A helical minibinder against Homeodomain-only protein

A lone tyrosine is the only aromatic residue in the site considered here on Homeodomain-only protein, from Boreoeutheria. It lies on a mostly helical surface, among acidic, aliphatic and small polar side chains.

Target sequence: MSAETATGPTEDQVEILEYNFNKVDKHPDSTTLCLIAAEAGLSEEETQKWFKQRLAKWRRSEGLPSECRSVTD

The binder was an 82-residue minibinder with two helices.

Starting sequence: EHNETPEQRRRRQMAILRRRIRALQIVIRMSQRRLRELLEELEHASGEERRRVIREIIETMQEIILAHERIAELIEQLAALQ

Predicted starting complex, target first:
């Protein structure tokens, strides 16, 4: 019922993150990530972690390898 | 996960948009304060320190510009829900 509060964004925070993932950028740069973190009320580290995990999940749902890296350029 | 009515969903979405706008406004104010501090540092900086301060000024200005652009987008979304 009451989950441990240790490890993740709240439901409202996730809604903000999901909006940005789906409608703005699936792999935001550091400046955009900073603003998304502020909007969600999370640290930049937590936000970056969420986006990384969410992108991997999205690639799996599309039938793409989760290890397929973005081009480093 | 809740059985939200369309009106309850609209209100929640509007509240989230307003919170996002307030958060970005705070970022702008903090960045403007930082920019003023950096401009004061620039008056006394030389050599490598001066180059570092200039880079930080540019980054801070970019943050302010992007935050204003995102606020404008959120205001449009808020208006569309009204």
């Amino acid at each position: 019922m009451s989950a441990e509060t240790a490890t993740g964004p709240t439901e409202d925070q996730v809604e903000i993150l999901e909006y940005n993932f789906n409608k703005v950028d699936k792999h935001p740069d550091s400046t955009t990530l900073c603003l998304i973190a502020a909007e969600a009320g999370l640290s930049e580290e937590e936000t970056q972690k969420w986006f990384k995990q969410r992108l991997a999940k999205w690639r799996r749902s599309e039938g793409l390898p989760s290890e397929c890296r973005s081009v480093t350029d | 996960e809740h059985n939200e009515t369309p009106e309850q969903r609209r209100r929640r979405q509007m509240a989230i948009l307003r919170r996002r706008i307030r958060a970005l406004q705070i970022v702008i104010r903090m960045s403007q304060r930082r920019l003023r501090e950096l401009l004061e540092e620039l008056e006394h900086a030389s050599g490598e320190e001066r180059r570092r301060v200039i880079r930080e000024i540019i980054e801070t200005m970019q943050e302010i510009i992007l935050a204003h652009e995102r606020i404008a987008e959120l205001i449009e979304q808020l208006a569309a829900l009204q």

Each variant was made from the best design so far, called the parent sequence, and compared with it. Edits always refer to binder residues. All structures and effects on binding were computed rather than measured, and are best read as plausible estimates.

R20->Q, in the first helix, ranked lower than the starting sequence. The edit exchanged a positive side chain for a shorter, neutral amide. Neither design could be placed reliably on the target, so no contact explained the difference.

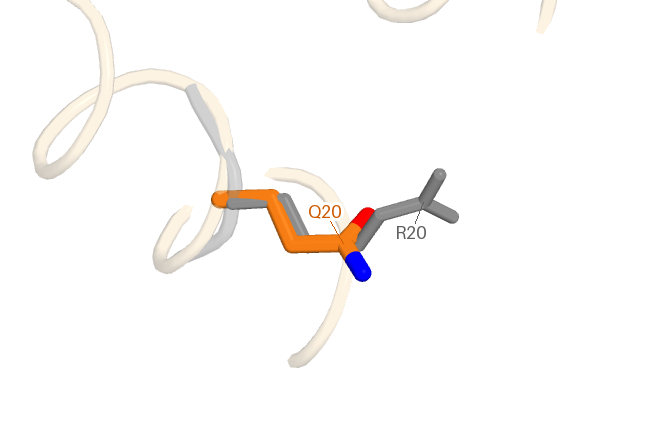
The R20->Q edit, with the old binder laid onto the new pose, the old side chain gray and the new one orange; target residues, blue in close-ups, are too distant to appear here. The close-ups each come from a single predicted structure, whose polar contacts are dashed; some don't hold up in repeat predictions, and the text doesn't count them.

A23->I + L66->I + A67->G was predicted to weaken binding. It added bulk to the first helix and put a beta-branched residue and a flexible glycine into the second. Such changes can destabilize a helix, but the binding mode remained uncertain and the cause unknown.

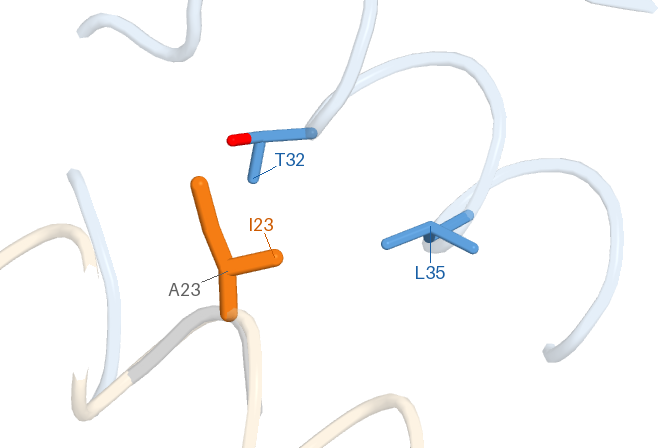
A23->I near target T32 and L35, with the old binder laid onto the new pose.

E1->Q + R19->M + L24->V gave a predicted loss. It removed charges from the amino terminus and the first helix, and shortened a leucine in that helix. There was again no dependable complex from which to read a reason.

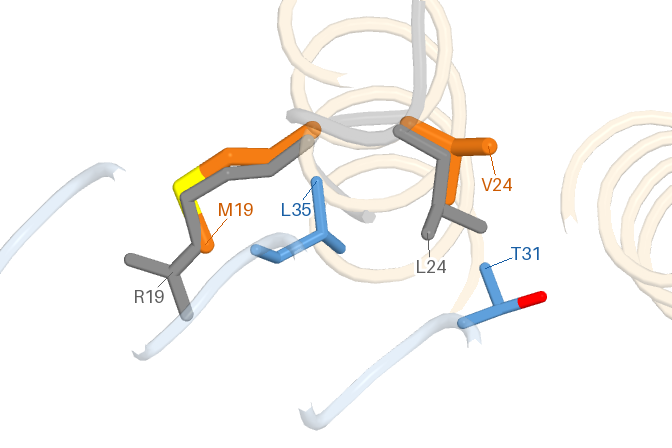
L24->V and R19->M with target T31 and L35, the old binder overlaid on the new pose.

E1->R + R12->F + L24->R was predicted to be harmful. The terminal charge was reversed, while the first helix traded an arginine for an aromatic ring and a leucine for an arginine. With the placement still unresolved, no single edit could be blamed.

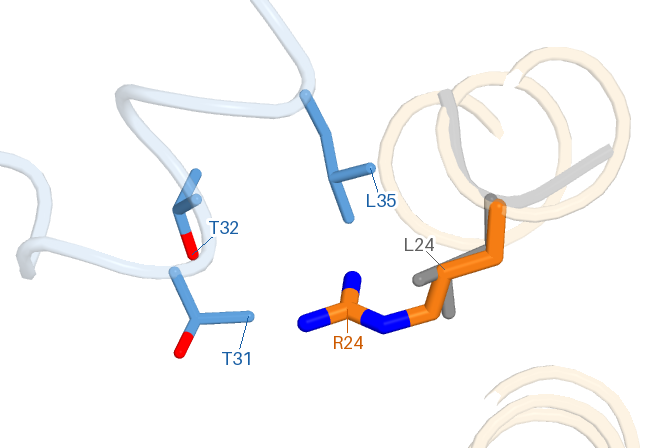
L24->R beside target T31, T32 and L35, the old binder overlaid on the new pose.

L74->Y, in the second helix, ranked far higher and became the parent sequence. The binder now adopted a well-defined position, in which its Y74 lay against target E39 and formed a hydrogen bond to it. Tyrosine keeps a broad nonpolar surface but adds a hydroxyl that can donate to a carboxylate, which leucine cannot do. That directional contact probably helped settle the binder in one orientation.

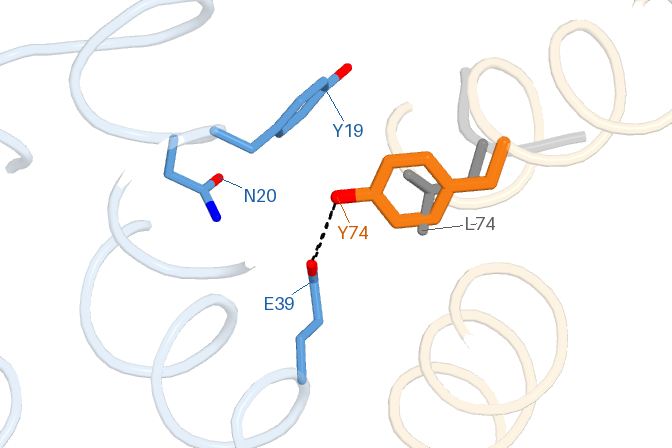
L74->Y with target Y19, N20 and E39.

With L66->S + R70->I, the modelled interface deteriorated sharply. In the parent's second helix, L66 rested on target T32 and L35, while R70 hydrogen-bonded to target N20, lay along L35 and formed a salt bridge with E39. The variant had no reliable placement. Serine offers little nonpolar surface and isoleucine has no polar group, so either edit could have contributed.

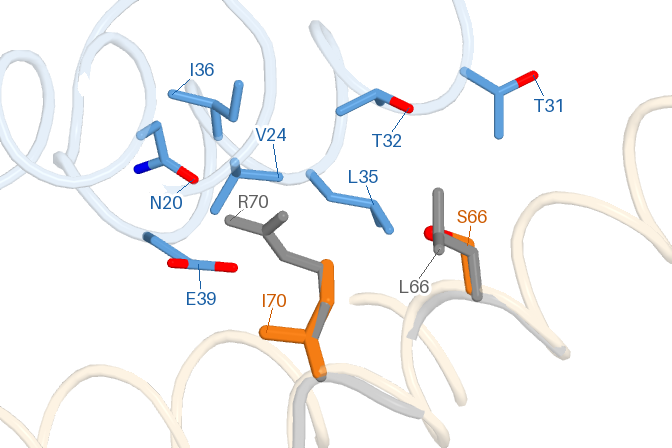
R70->I and L66->S laid onto the parent's pose, with target N20, T32, L35 and E39 among the residues drawn.

A67->W brought a large predicted loss. Binder A67, in the second helix, had sat against target L35, and with tryptophan there the complex was no longer well defined. An alanine in contact implies that the helices approach closely, probably too closely to admit an indole ring.

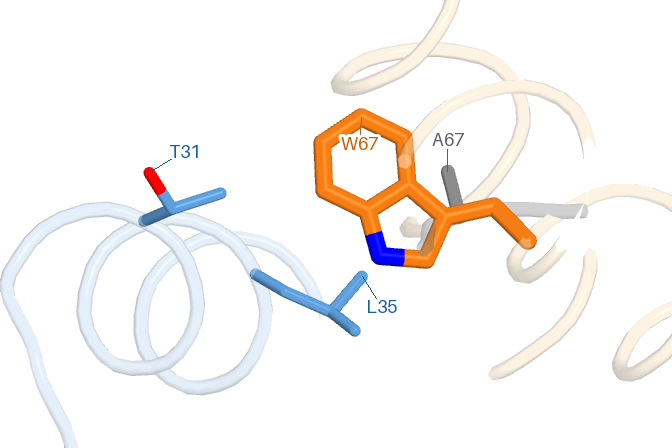
A67->W beside target T31 and L35.

Q62->T + R70->M ranked far lower. Binder Q62 had made no consistent contact, whereas R70 had engaged target N20, L35 and E39. Methionine resembles the stem of arginine but lacks its charged, hydrogen-bonding tip. That made position 70 the likelier reason the binder lost its defined orientation, although the edits were not tested apart.

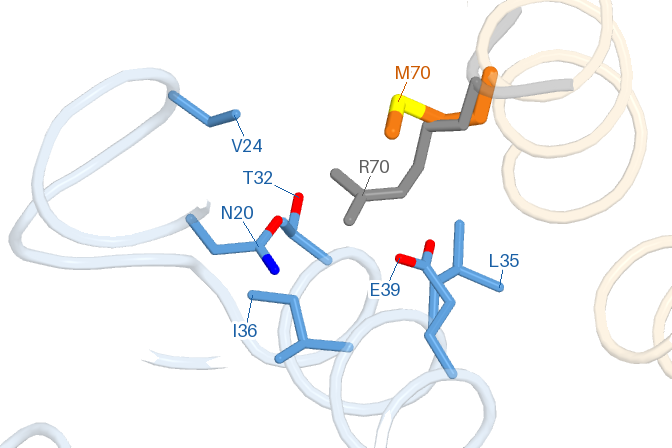
R70->M laid onto the parent's pose, among target residues including N20, L35 and E39.

L66->R was predicted to weaken binding greatly. The leucine had covered target T32 and L35, and no trustworthy arrangement emerged once it was replaced. Although the site is acidic overall, this patch is uncharged, and it may have offered arginine nothing to offset the cost of burial.

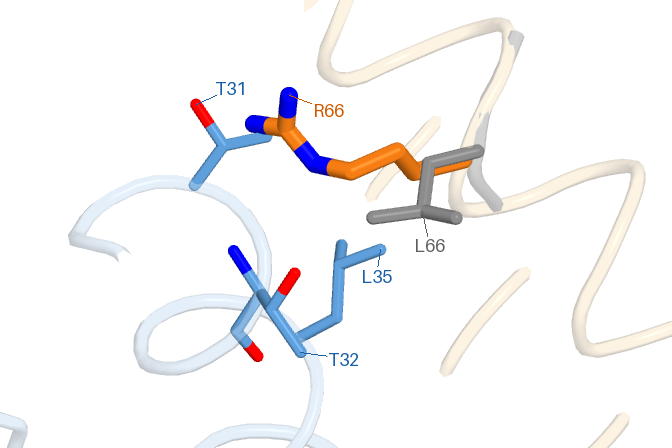
L66->R laid onto the parent's pose, near target T31, T32 and L35.

Q62->R + E73->T produced a predicted gain, and both second-helix edits were carried forward. Where glutamine had lacked a regular partner, binder R62 formed a salt bridge with D29 in a target loop and a hydrogen bond to target T31. Position 73 only grazed target Y19 before and after, and binder L66 lost its packing against target T32 and L35. The new polar contacts were the most evident explanation, though removing a negative charge near an acidic target may also have helped.

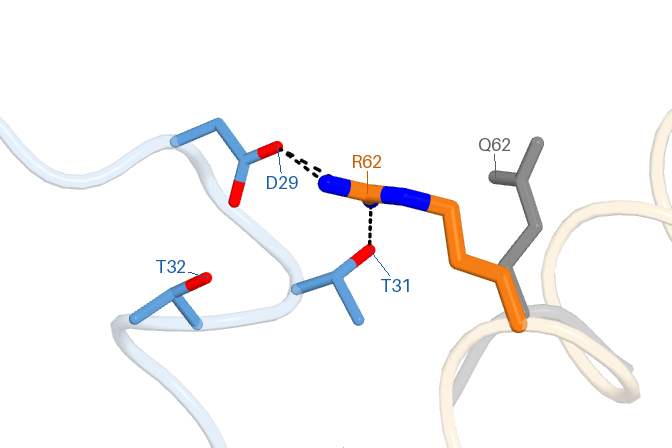
Q62->R with target D29, T31 and T32.

L24->F + R62->K was predicted to be very harmful. In the parent, binder L24 fitted against target L35 and E39, and R62 reached target D29 and T31; the variant could not be positioned with confidence. Phenylalanine may have crowded the first patch, or lysine, despite keeping the charge, may have lacked the reach and hydrogen-bonding geometry for the second.

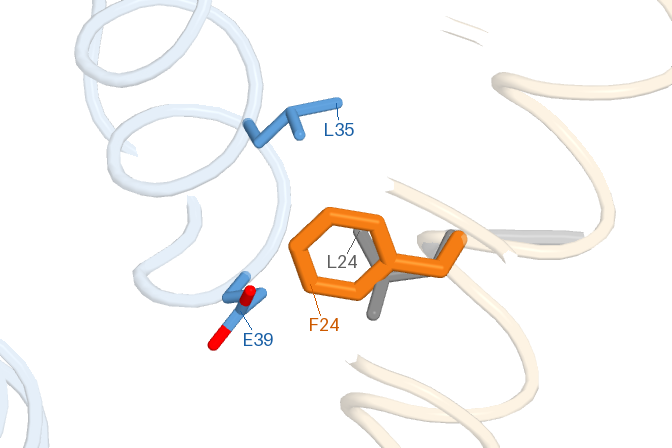
L24->F laid onto the parent's pose, beside target L35 and E39.

The modelled interface deteriorated severely with R19->N + R20->F + E63->Y. Binder R19 had only brushed target D12, but R20 had lain against target I16 and E39, pairing its charge with the latter, and E63 had touched target T31. No clear binding mode survived. The loss of positive charge and the added aromatic bulk were both plausible causes.

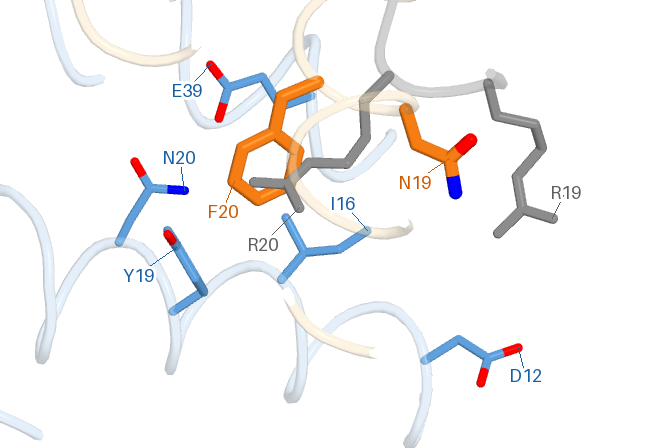
R20->F and R19->N with target D12, I16, Y19, N20 and E39.

L24->A ranked far below the parent sequence. Trimming the leucine to a methyl group removed the atoms that had met target L35 and E39, and the binder's position became uncertain. Since alanine suits a helix well, lost packing was a likelier reason than lost helicity.

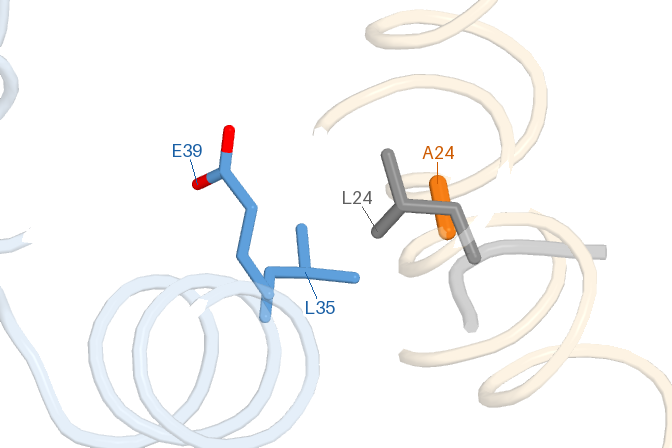
L24->A beside target L35 and E39.

For R20->H + R70->N, the predicted loss was large. These arginines had converged on target E39 from opposite helices, with R20 also touching target I16 and R70 contacting target N20 and L35. Their shorter, largely uncharged replacements presumably could not sustain that network, and no dependable complex was found. The separate worth of each arginine remained open.

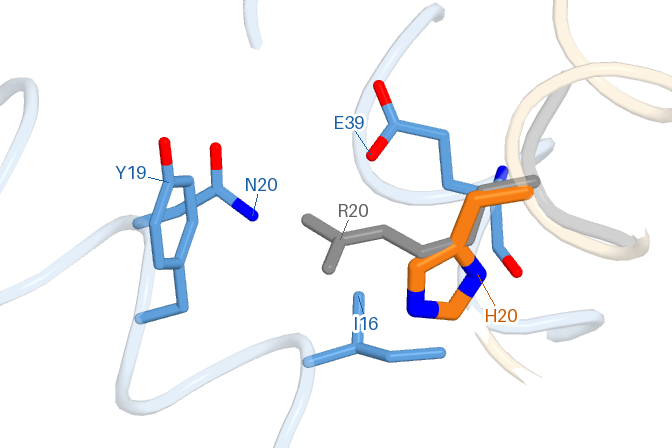
R20->H laid onto the parent's pose, with target I16, Y19, N20 and E39.

A67->W + Y74->I was expected to weaken binding markedly. In this parent, binder A67 lightly touched target L35, while Y74 leaned on target Y19 and E39 and hydrogen-bonded to the glutamate. The variant lacked a settled orientation. Isoleucine gave up both ring and hydroxyl, but A67->W had already ranked far lower alone, so the cost at position 74 could not be separated out.

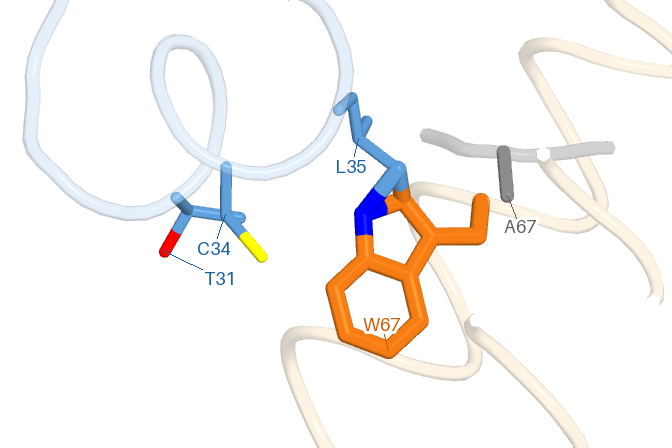
A67->W with target T31, C34 and L35.

L24->H was predicted to be strongly harmful. The leucine's packing against target L35 and E39 gave way to an ill-defined complex. Histidine is comparable in size but flat and polar, which suggested that the position needed a suitable shape and nonpolar character as well as volume.

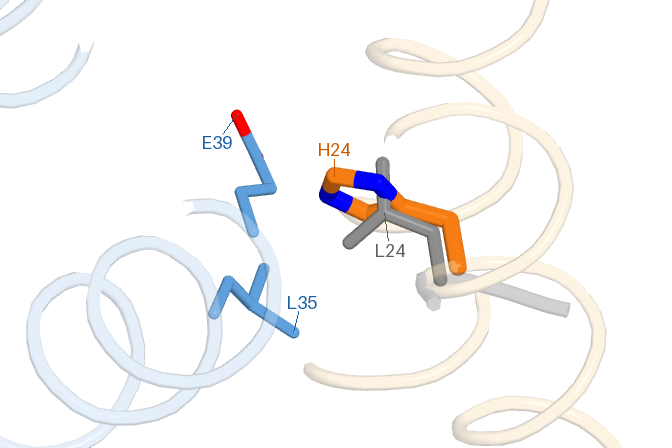
L24->H laid onto the parent's pose, near target L35 and E39.

E1->Q + R20->A + E63->R ranked higher and became the parent sequence. Binder E1 had been close to the like charge of target E11, which the neutral Q1 merely grazed. Binder A20 still touched target E39, but gave up the arginine's salt bridge and its contact with target I16. Position 63 rested on target T31 before and after.

Elsewhere in the first helix, binder R9 gained a salt bridge with target E15, binder R12 met target D12, and binder I16 met target E15. The smaller residue at position 20 may have let this helix settle closer, while removing the glutamates may have eased repulsion. No variant isolated these effects.

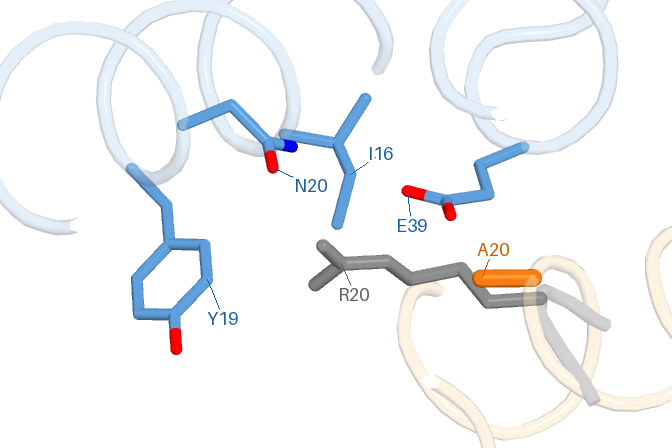
R20->A with target I16, Y19, N20 and E39.

Q13->T + A67->Y led to a large predicted loss. Binder Q13 had made only glancing contact with target E15, while A67 had sat against target L35. The variant could not be placed reliably. Crowding by the ring at position 67 would agree with the tryptophan result, though threonine might also have disturbed the first helix.

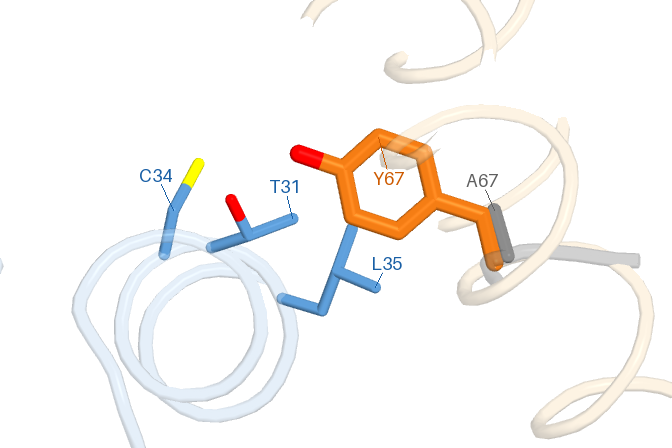
A67->Y laid onto the parent's pose, beside target T31, C34 and L35.

L24->M + R63->F + Q77->W ranked far lower. Binder M24 kept the leucine's contacts with target L35 and E39, and F63 extended the arginine's contact with target T31 to C34 and L35. Binder W77 still lay against target Y19 but lost the glutamine's hydrogen bond to it. Elsewhere, binder Q13 gained contact with target E15, while binder A23 and A67 parted from target A38 and L35, respectively. The aromatic groups may have propped the helices away from the target, but the contacts did not fully explain so large a loss.

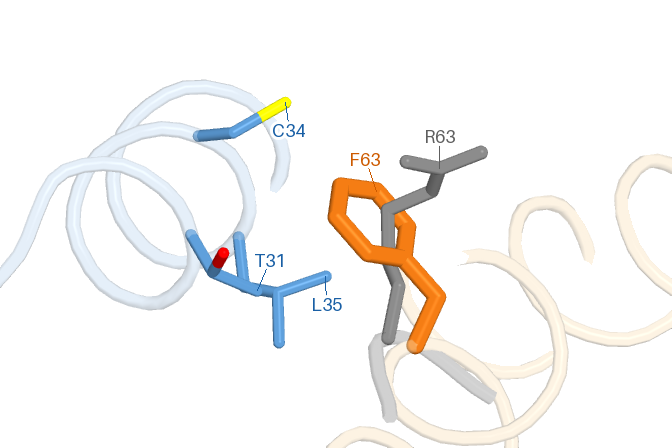
R63->F with target T31, C34 and L35.

The best design overall carried E1->Q + R20->A + Q62->R + E63->R + E73->T + L74->Y. It ranked far higher than the start, and its interface was predicted with confidence.

Final sequence: QHNETPEQRRRRQMAILRRAIRALQIVIRMSQRRLRELLEELEHASGEERRRVIREIIETMRRIILAHERIATYIEQLAALQ

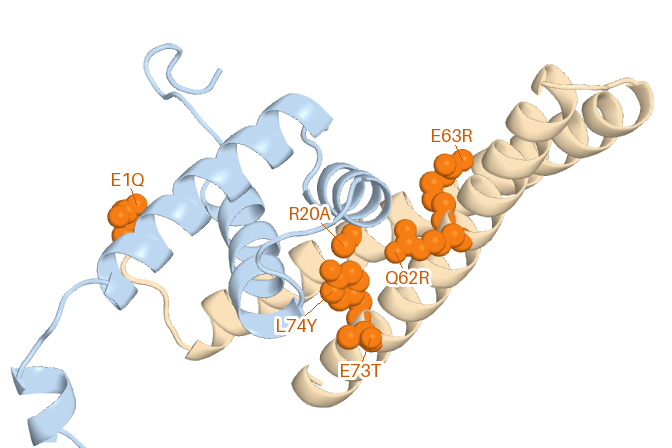
The whole final complex, with the target pale blue, the binder pale orange and the side chains that differ from the start as orange spheres.

The predictions favor a binder that surrounds target E39 and L35 with both polar and nonpolar contacts. A tyrosine at binder position 74, the only edit to give a gain by itself, packs against target I16, Y19 and E39 and hydrogen-bonds to N20 and E39. An arginine at 70 shares those polar partners and lies along target L35. Leucine is favored at 24, against target L35 and E39, and at 66, beside target T31. Alanines at 20, 23 and 67 allow a close approach to target E39, A38 and L35, respectively. Around this center, the models favor arginines at 9 and 12 facing target D12 and E15, an arginine at 62 reaching target D29 and T31, another at 63 resting on T31, and a glutamine at 77 hydrogen-bonding to target Y19.

The predictions argue against aromatic bulk at binder position 67, a small or polar residue at 24, and arginine at 66. Replacing R70 or placing an aromatic ring at 63 also ranked poorly, though only in combination with other edits. Positive charge appears most useful where it can reach a target carboxylate without disturbing the close packing at the center.